# Side-chain substitutions in a minibinder against a DUF3887 protein

The target is the DUF3887 domain-containing protein of *Acinetobacter* sp. ANC 3832.

Target sequence: MPLSACEKIKDTILNKLEAQIPESSTAQNEKAEQLYHAVIQRDIGNIHTLVGPNIRVELDQKPDVLKAVFEILPNYEAKNPSIVMTMKAIEPPLGKVTKIGYKYDYPNQPILFSVVYKGHDGGDEIVGFWVQPL

Starting binder sequence: RRKVRRFFGRLKYMLNNGIDSLREDYIRILSNVLASVHAELGEPAEAIISALREIMEEYMGPLSEPEEEFFRDVAERFRRKIQ

Folding the sequences together gives this model.
């Protein structure tokens, strides 16, 4: 039995949307947690070991970027982050990436910790991260 | 459609709490989906936009003012993509 044009359009939207919103992998979430801890400890060396080569070069060339991150993120741990966004994207020149937003609930100011992973396959190579107040 | 329900739940929360940091990402996701639907089905743009509104109402309920504004921004972005 044929679907109506409206039902066909809606079903196609929903199918394509499902393809664009991945589940985070265990490896991705573990890596984000490690990076979060390195940042709250201001451990620049460990931050460099946790991120991909393109970010390492950028951080060496622009040390004020990490200063901005440290000004936003407190130096103590918040409890139990929650995921508030996942998406697949294509980001020239990086190519396929997966973006995940982790919300950390600090008492005075919730913080969004955004991590960008290489690929669409659940891999944990970090090719970008930033923090911002919510 | 559990992933879809979760997606719209997160969107609803962010829009109604003034969380602007991911707004552009959500616009990109939805406008790109609509452009892909348009390319695949060849249906008129306005029919596709109307279908998105119906989906948003199904998953989010009657649209609040920030949700209405977001929908308009998605529709505008989509129209530009297919020009």
């Amino acid at each position: 039995m044929p679907l109506s044009a409206c039902e066909k359009i809606k079903d196609t939207i929903l199918n394509k949307l499902e393809a664009q919103i991945p589940e985070s992998s265990t490896a991705q979430n573990e890596k984000a947690e490690q990076l979060y801890h390195a940042v709250i400890q201001r451990d620049i060396g460990n931050i460099h070991t946790l991120v991909g080569p393109n970010i390492r070069v950028e951080l060496d060339q622009k040390p004020d970027v990490l200063k901005a991150v440290f000004e936003i993120l407190p130096n103590y741990e918040a409890k139990n982050p929650s995921i508030v966004m996942t998406m697949k994207a294509i980001e020239p020149p990086l190519g396929k990436v997966t973006k995940i937003g982790y919300k950390y609930d600090y008492p005075n100011q919730p913080i969004l910790f955004s991590v960008v992973y290489k690929g669409h396959d659940g891999g944990d190579e970090i090719v970008g991260f930033w923090v911002q107040p919510l | 459609r559990r992933k879809v329900r979760r997606f719209f739940g997160r969107l609803k929360y962010m829009l109604n709490n003034g969380i602007d940091s991911l707004r552009e990402d959500y616009i990109r996701i939805l406008s790109n989906v609509l452009a892909s639907v348009h390319a695949e089905l060849g249906e008129p743009a306005e029919a596709i936009i109307s279908a998105l509104r119906e989906i948003m109402e199904e998953y989010m309920g009657p649209l609040s003012e920030p949700e209405e504004e977001f929908f308009r921004d998605v529709a505008e972005r989509f129209r530009r993509k297919i020009q």

All structures and effects on binding described here are computational predictions, not laboratory measurements.

## Step 1: K3R and V4I

In the binder's first helix, Lys3 hydrogen-bonds to the backbone of target Glu18 and Ile21, while Val4 rests against target Leu14, Leu17 and Glu18. It would seem from the prediction that K3R with V4I leaves affinity higher.

Arg3 keeps the bond to Glu18 and adds a salt bridge to target Glu23, and Ile4 meets the same neighbours as valine with a larger side chain. Either could contribute. Both are carried into the parent sequence, the best design so far, on which the next step builds.

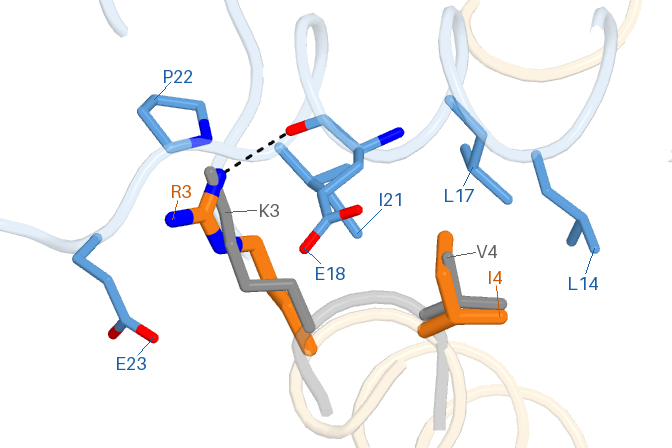
K3R and V4I beside target Leu14, Leu17, Glu18, Ile21 and Glu23, with old side chains in gray, new ones in orange and target residues in blue. These views use one predicted model apiece and draw its polar contacts as dashes; some don't hold up in repeat predictions, and the text doesn't count them.

## Step 2: S36D and E43Y

Binder Ser36, in the second helix, hydrogen-bonds to target Lys16, and Glu43, in the following loop, touches target Ile9. The S36D/E43Y form is predicted to grip the target about as tightly as the parent sequence, which is retained.

Asp36 touches Lys16 without the hydrogen bond, while Tyr43 covers target Ala5 as well as Ile9. These changes may each be minor, or they may cancel.

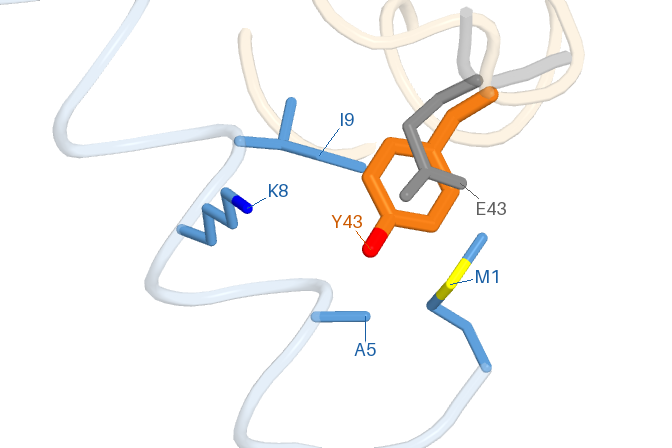
E43Y with target Met1, Ala5, Lys8 and Ile9.

## Step 3: F7L and E40Q

Phe7, in the binder's first helix, lies against target Leu17 and Ile21; Glu40, in its second, forms a salt bridge with target Lys16. Carrying F7L and E40Q, the binder is expected to bind far worse than the parent sequence.

Leu7 reaches the same residues, and Gln40 replaces the salt bridge with a hydrogen bond. Leucine may fill the hydrophobic patch less completely than a ring, although the lost charge pairing could share the blame.

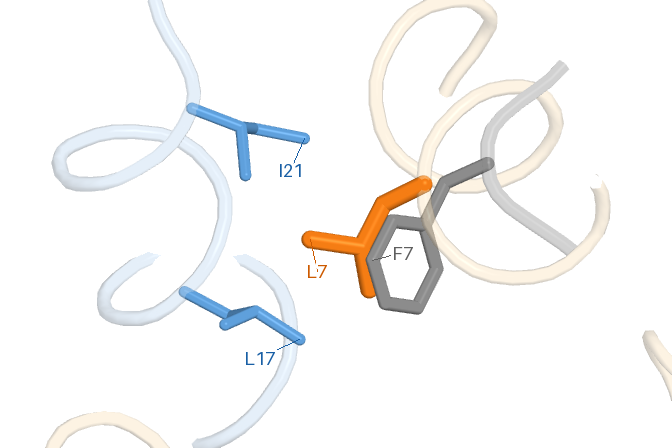
F7L against target Leu17 and Ile21.

## Step 4: I19D and V33N

Binder Ile19 touches target Leu134 from a loop, and Val33, in the second helix, sits among target Ile13, Lys16, Leu17 and Gln20. Computed binding strength for the I19D/V33N variant seems lower than for the parent sequence.

Asp19 hardly reaches Leu134. Asn33 hydrogen-bonds to Gln20 and the Ile13 backbone but gives up Lys16 and Leu17. Both substitutions remove nonpolar surface, for which the new bonds apparently do not compensate.

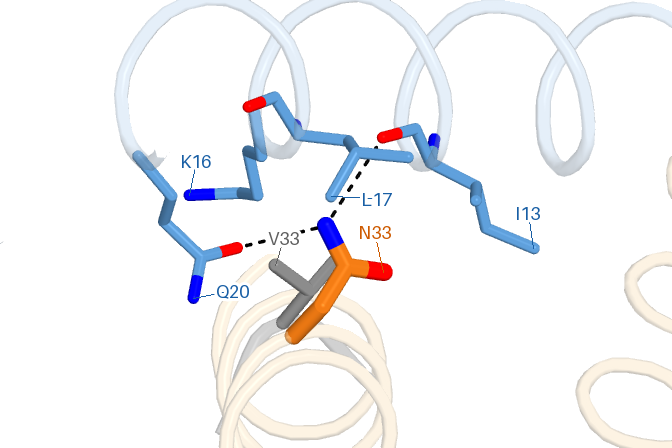
V33N among target Ile13, Lys16, Leu17 and Gln20.

## Step 5: F7Y and Y26R

Binder Phe7 covers target Leu17 and Ile21, while Tyr26, in the second helix, leans on target Met85 and hydrogen-bonds to the target's Val84 backbone. Predicted affinity after F7Y and Y26R is greatly reduced.

Tyr7 keeps the ring's partners, but Arg26 loses the hydrogen bond and only grazes Met85. The cost may lie in that loss, in placing a hydroxyl near hydrophobic side chains at position 7, or in both.

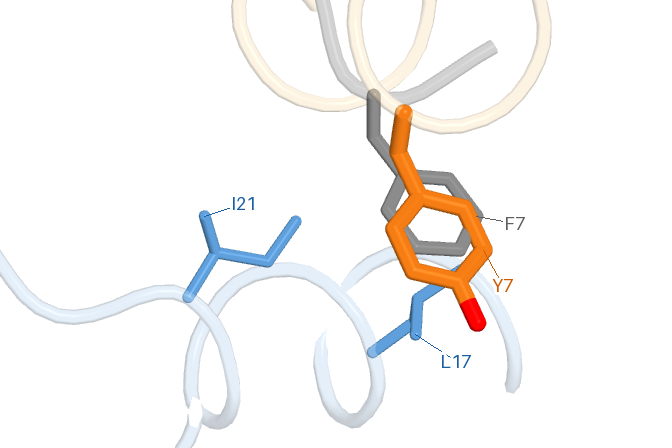
F7Y against target Leu17 and Ile21.

## Step 6: F7R and L34F

Binder Phe7, the partner of target Leu17 and Ile21, now changes together with Leu34, which meets target Ile13 from the second helix. In the model, F7R with L34F sharply weakens binding.

Phe34 still touches Ile13, but Arg7 loses Leu17, and binder Arg3 parts from target Glu18 and Glu23. A charged group probably suits this nonpolar patch poorly, though crowding by Phe34 cannot be excluded.

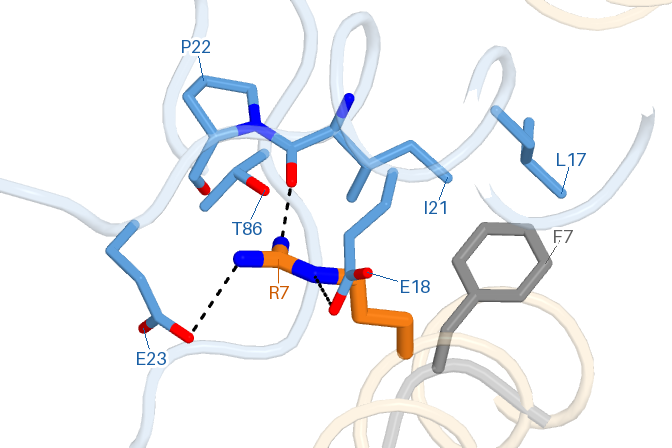
F7R with target Leu17, Glu18, Ile21, Glu23 and Thr86.

## Step 7: R1K and S21N

The binder's terminal Arg1 touches target Leu14, hydrogen-bonds to Asn15 and pairs with Glu18. Binder Ser21, early in the second helix, contacts target Gln132. It would seem that R1K with S21N leaves predicted affinity about where it was, and the parent sequence stands.

Lys1 merely brushes Glu18, while Asn21 adds contact with target Leu134. The terminal interactions may be worth little, as is common at mobile chain ends, unless Asn21 offsets their loss.

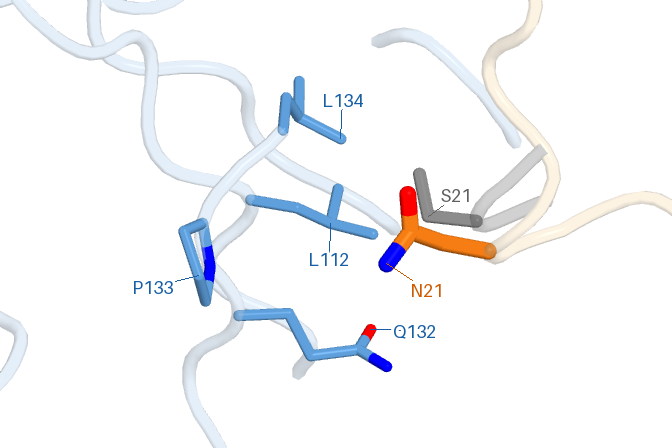
S21N near target Leu112, Gln132, Pro133 and Leu134.

## Step 8: S21L and E43D

Binder Ser21 adjoins target Gln132, and binder Glu43 adjoins target Ile9. The S21L/E43D form is modelled as gripping the target less tightly than the parent sequence.

Leu21 gains target Leu112 and Asp43 still meets Ile9, so the contacts do not explain the decline.

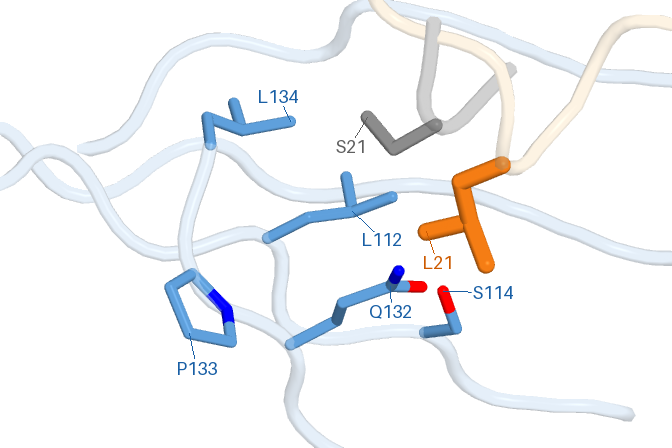
S21L near target Leu112, Ser114, Gln132 and Leu134.

## Step 9: L22I and E40Q

From the binder's second helix, Leu22 reaches Val84, Met85 and Leu112 on the target's strands, and Glu40 pairs with target Lys16. Carrying L22I and E40Q, the binder is predicted to bind worse than the parent sequence.

Ile22 retains only Met85, perhaps because branching near the backbone alters its reach. Gln40 again trades the salt bridge for a hydrogen bond, so either substitution could be responsible.

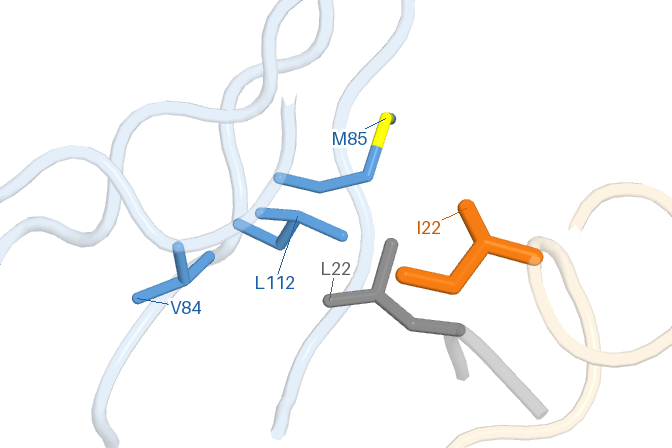
L22I with target Val84, Met85 and Leu112.

## Step 10: R3E and L34V

Binder Arg3 engages target Glu18 and Ile21 and forms a salt bridge with Glu23; binder Leu34 touches target Ile13. Modelled binding strength for the R3E/L34V variant seems lower than for the parent sequence.

Glu3 loses the hydrogen bond to the Glu18 backbone and brings a negative charge close to Glu23, which is probably unfavourable. Val34 still meets Ile13, though with a smaller side chain.

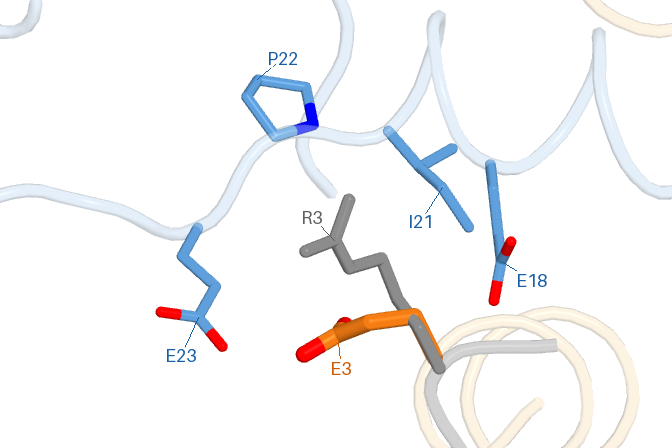
R3E beside target Glu18, Ile21, Pro22 and Glu23.

## Step 11: L22D and E54Q

Binder Leu22 lies on target Val84, Met85 and Leu112, and Glu54, in the binder's third helix, forms a salt bridge with target Lys10. Computed affinity after L22D and E54Q is reduced.

Asp22 scarcely contacts Met85, and Gln54 touches Lys10 without charge pairing. Binder Arg6 and Arg10 also lose polar contacts, although Arg3 gains some. Aspartate is plausibly a poor match for the hydrophobic strand surface, but its effect is not isolated.

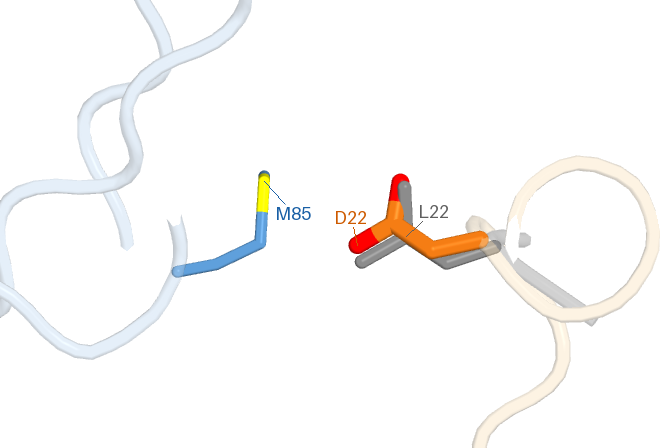
L22D near target Met85, with the old binder superimposed on the new pose.

## Step 12: R3M and F7I

Binder Arg3 links the target's Glu18 backbone and Glu23, and binder Phe7, a turn along the helix, covers target Leu17 and Ile21. R3M with F7I is predicted to weaken binding severely.

Met3 only rests against Glu23, and Ile7 loses Leu17. The first helix thus gives up both polar bonding and hydrophobic coverage, which together may account for the size of the drop.

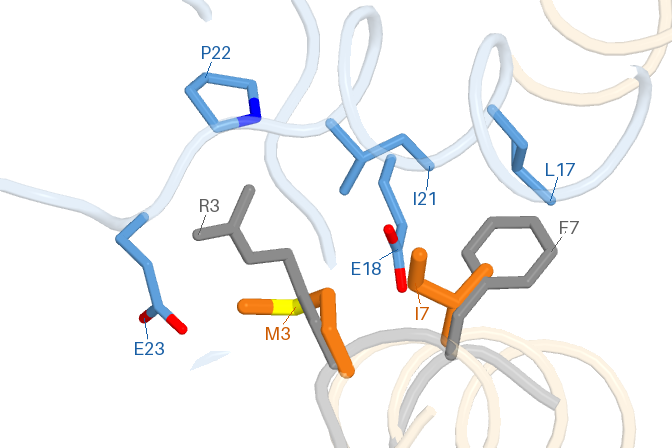
R3M and F7I with target Leu17, Glu18, Ile21 and Glu23.

## Step 13: R28N and S36D

In the binder's second helix, Arg28 touches target Met87 and pairs with target Glu91, while Ser36 hydrogen-bonds to target Lys16. It would seem that R28N with S36D leaves modelled affinity lower.

Asn28 makes no lasting contact, and Asp36 again lacks the hydrogen bond. The tolerance of S36D in step 2 points towards the loss of Arg28, although Tyr43 could have masked a cost there.

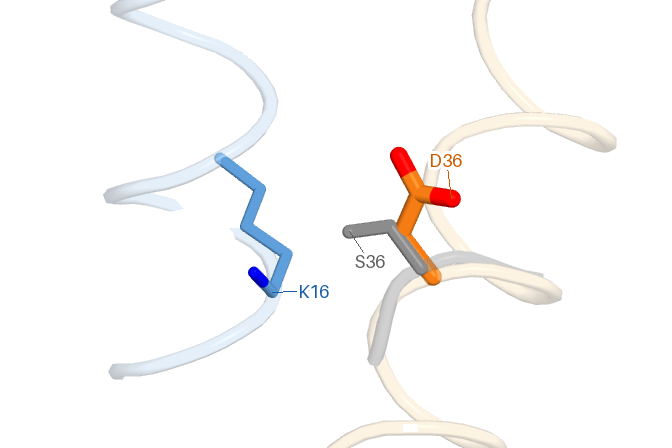
S36D beside target Lys16.

## Step 14: R3Y and I19V

Binder Arg3 bonds to the target's Glu18 backbone and Glu23, and binder Ile19 touches target Leu134. The R3Y/I19V form is expected to grip the target far less tightly than the parent sequence.

Tyr3 hydrogen-bonds to Glu23 but leaves target Glu18 and Ile21, and the shorter Val19 almost loses Leu134. As with glutamate and methionine, removing the positive side chain at position 3 removes its hold on the target backbone, a likely part of the penalty.

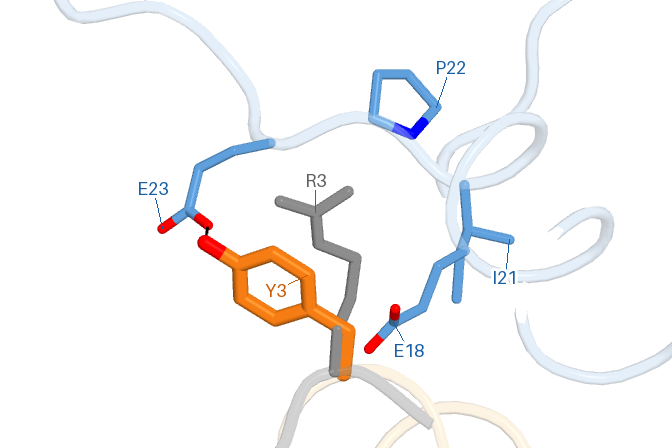
R3Y beside target Glu18, Ile21, Pro22 and Glu23.

## Step 15: R10F and E43Y

Arg10, in the binder's first helix, lies along target Ile83 and Val84 and hydrogen-bonds to the Ile83 backbone; binder Glu43 touches target Ile9. Carrying R10F and E43Y, the binder is predicted to bind far better, and both substitutions enter the parent sequence.

Phe10 gives up the hydrogen bond and settles among target Val84, Met85, Leu112 and Leu134, while Tyr43 adds target Ala5. Burying a ring in that hydrophobic cluster is the likelier source of the gain, since E43Y brought no net benefit alongside S36D, but neither substitution is tested alone.

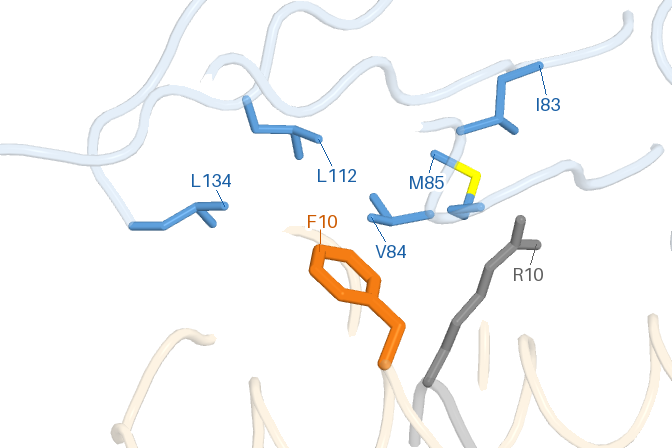
R10F among target Ile83, Val84, Met85, Leu112 and Leu134.

## Step 16: Y43D and A51P

Binder Tyr43 covers target Ala5 and Ile9, and Ala51, in the binder's third helix, also meets Ile9. Predicted binding strength for the Y43D/A51P variant seems level with the new parent sequence, which is kept.

Asp43 loses Ala5 and binder Ile48 loses Ile9, whereas Pro51 adds target Cys6 and Lys10. Tyrosine may therefore be dispensable here, or proline's contacts may make up for it.

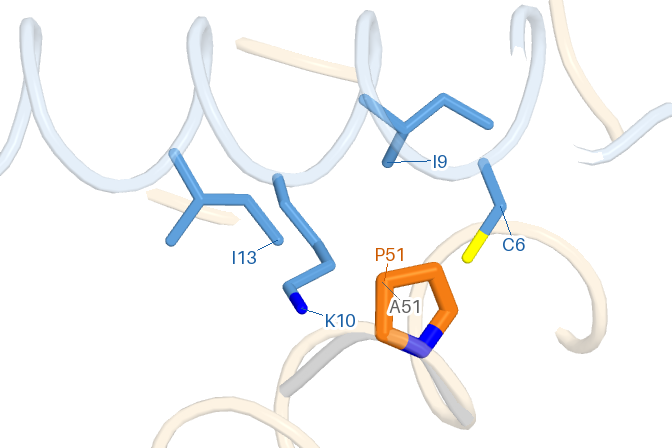
A51P with target Cys6, Ile9, Lys10 and Ile13.

## Step 17: R28D and A47V

Binder Arg28 now hydrogen-bonds to the backbone of target Lys88 and touches Ala89, while Ala47, in the binder's third helix, only skims target Met1 and Ile9. Computed affinity after R28D and A47V is essentially unchanged, and neither is adopted.

Asp28 has no stable partner, and Val47 rests on Met1. The contrast with step 13 may arise because Arg28 has already lost its salt bridge to target Glu91, or because Val47 compensates.

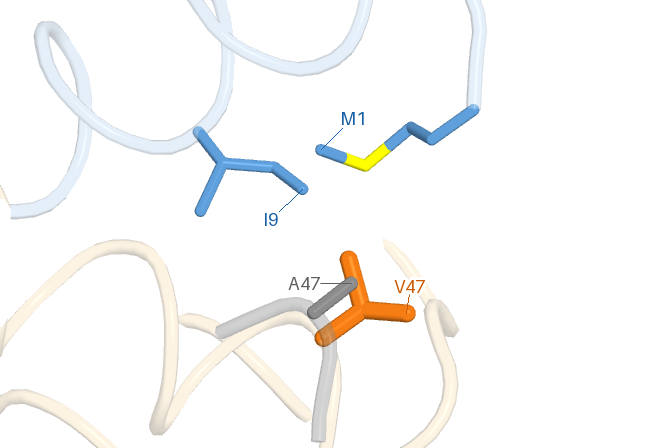
A47V near target Met1 and Ile9.

## Step 18: R3K and I4V

These substitutions restore starting residues. Binder Arg3 currently bonds to the backbone of target Glu18 and Ile21 and pairs with Glu23; binder Ile4 contacts target Leu14, Leu17 and Glu18. In the prediction, R3K with I4V leaves binding about unchanged, so the parent sequence stays.

Lys3 keeps the Ile21 backbone bond without the salt bridge, and Val4 has the same neighbours as isoleucine. The advantage seen in step 1 is not evident here, perhaps because it matters less once Phe10 and Tyr43 are present.

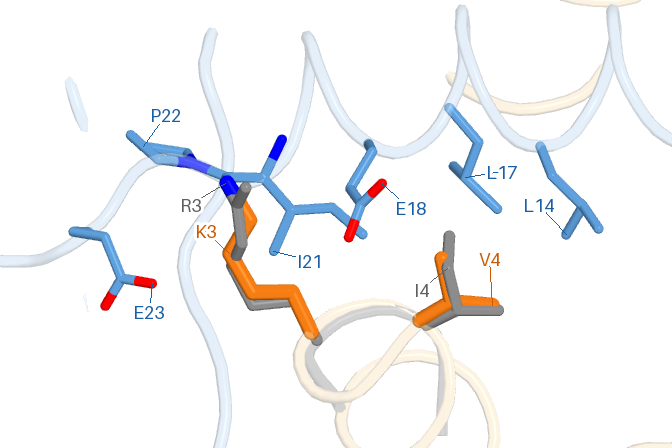
R3K and I4V beside target Leu14, Leu17, Glu18, Ile21 and Glu23.

## The design carrying K3R, V4I, R10F and E43Y

The best design overall is that of step 15. It is predicted to bind far better than the starting binder, and its interface is modelled with confidence.

Final binder sequence: RRRIRRFFGFLKYMLNNGIDSLREDYIRILSNVLASVHAELGYPAEAIISALREIMEEYMGPLSEPEEEFFRDVAERFRRKIQ

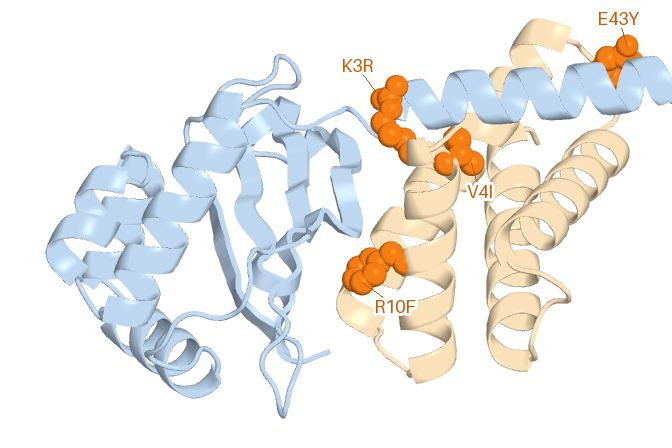
The final complex, with the target in pale blue, the binder in pale orange and the side chains introduced by K3R, V4I, R10F and E43Y as orange spheres.

Because substitutions come in pairs, preferences at single positions remain inferences. The predictions chiefly favour hydrophobic coverage of both the target's helix and its strands, with binder Phe7 on target Leu17 and Ile21, and binder Phe10 among target Val84, Met85, Leu112 and Leu134. Every variant replacing Phe7, whether with leucine, isoleucine, tyrosine or arginine, fares far worse. Binder position 3 appears to need arginine or lysine, long positive side chains that reach the target backbone near Glu23; glutamate, methionine and tyrosine are disfavoured there.

Around these anchors, the predictions favour keeping the binder's nonpolar Ile19, Leu22, Val33 and Leu34, its aromatic Tyr26, and its acidic Glu40 and Glu54 opposite target Lys16 and Lys10. Binder position 4 accepts valine or isoleucine, and positions 1, 43, 47 and 51 seem more permissive. The changes to avoid, on this computed evidence, are those that shorten or reshape the central hydrophobic side chains or replace them with polar or charged ones, even when a new hydrogen bond results.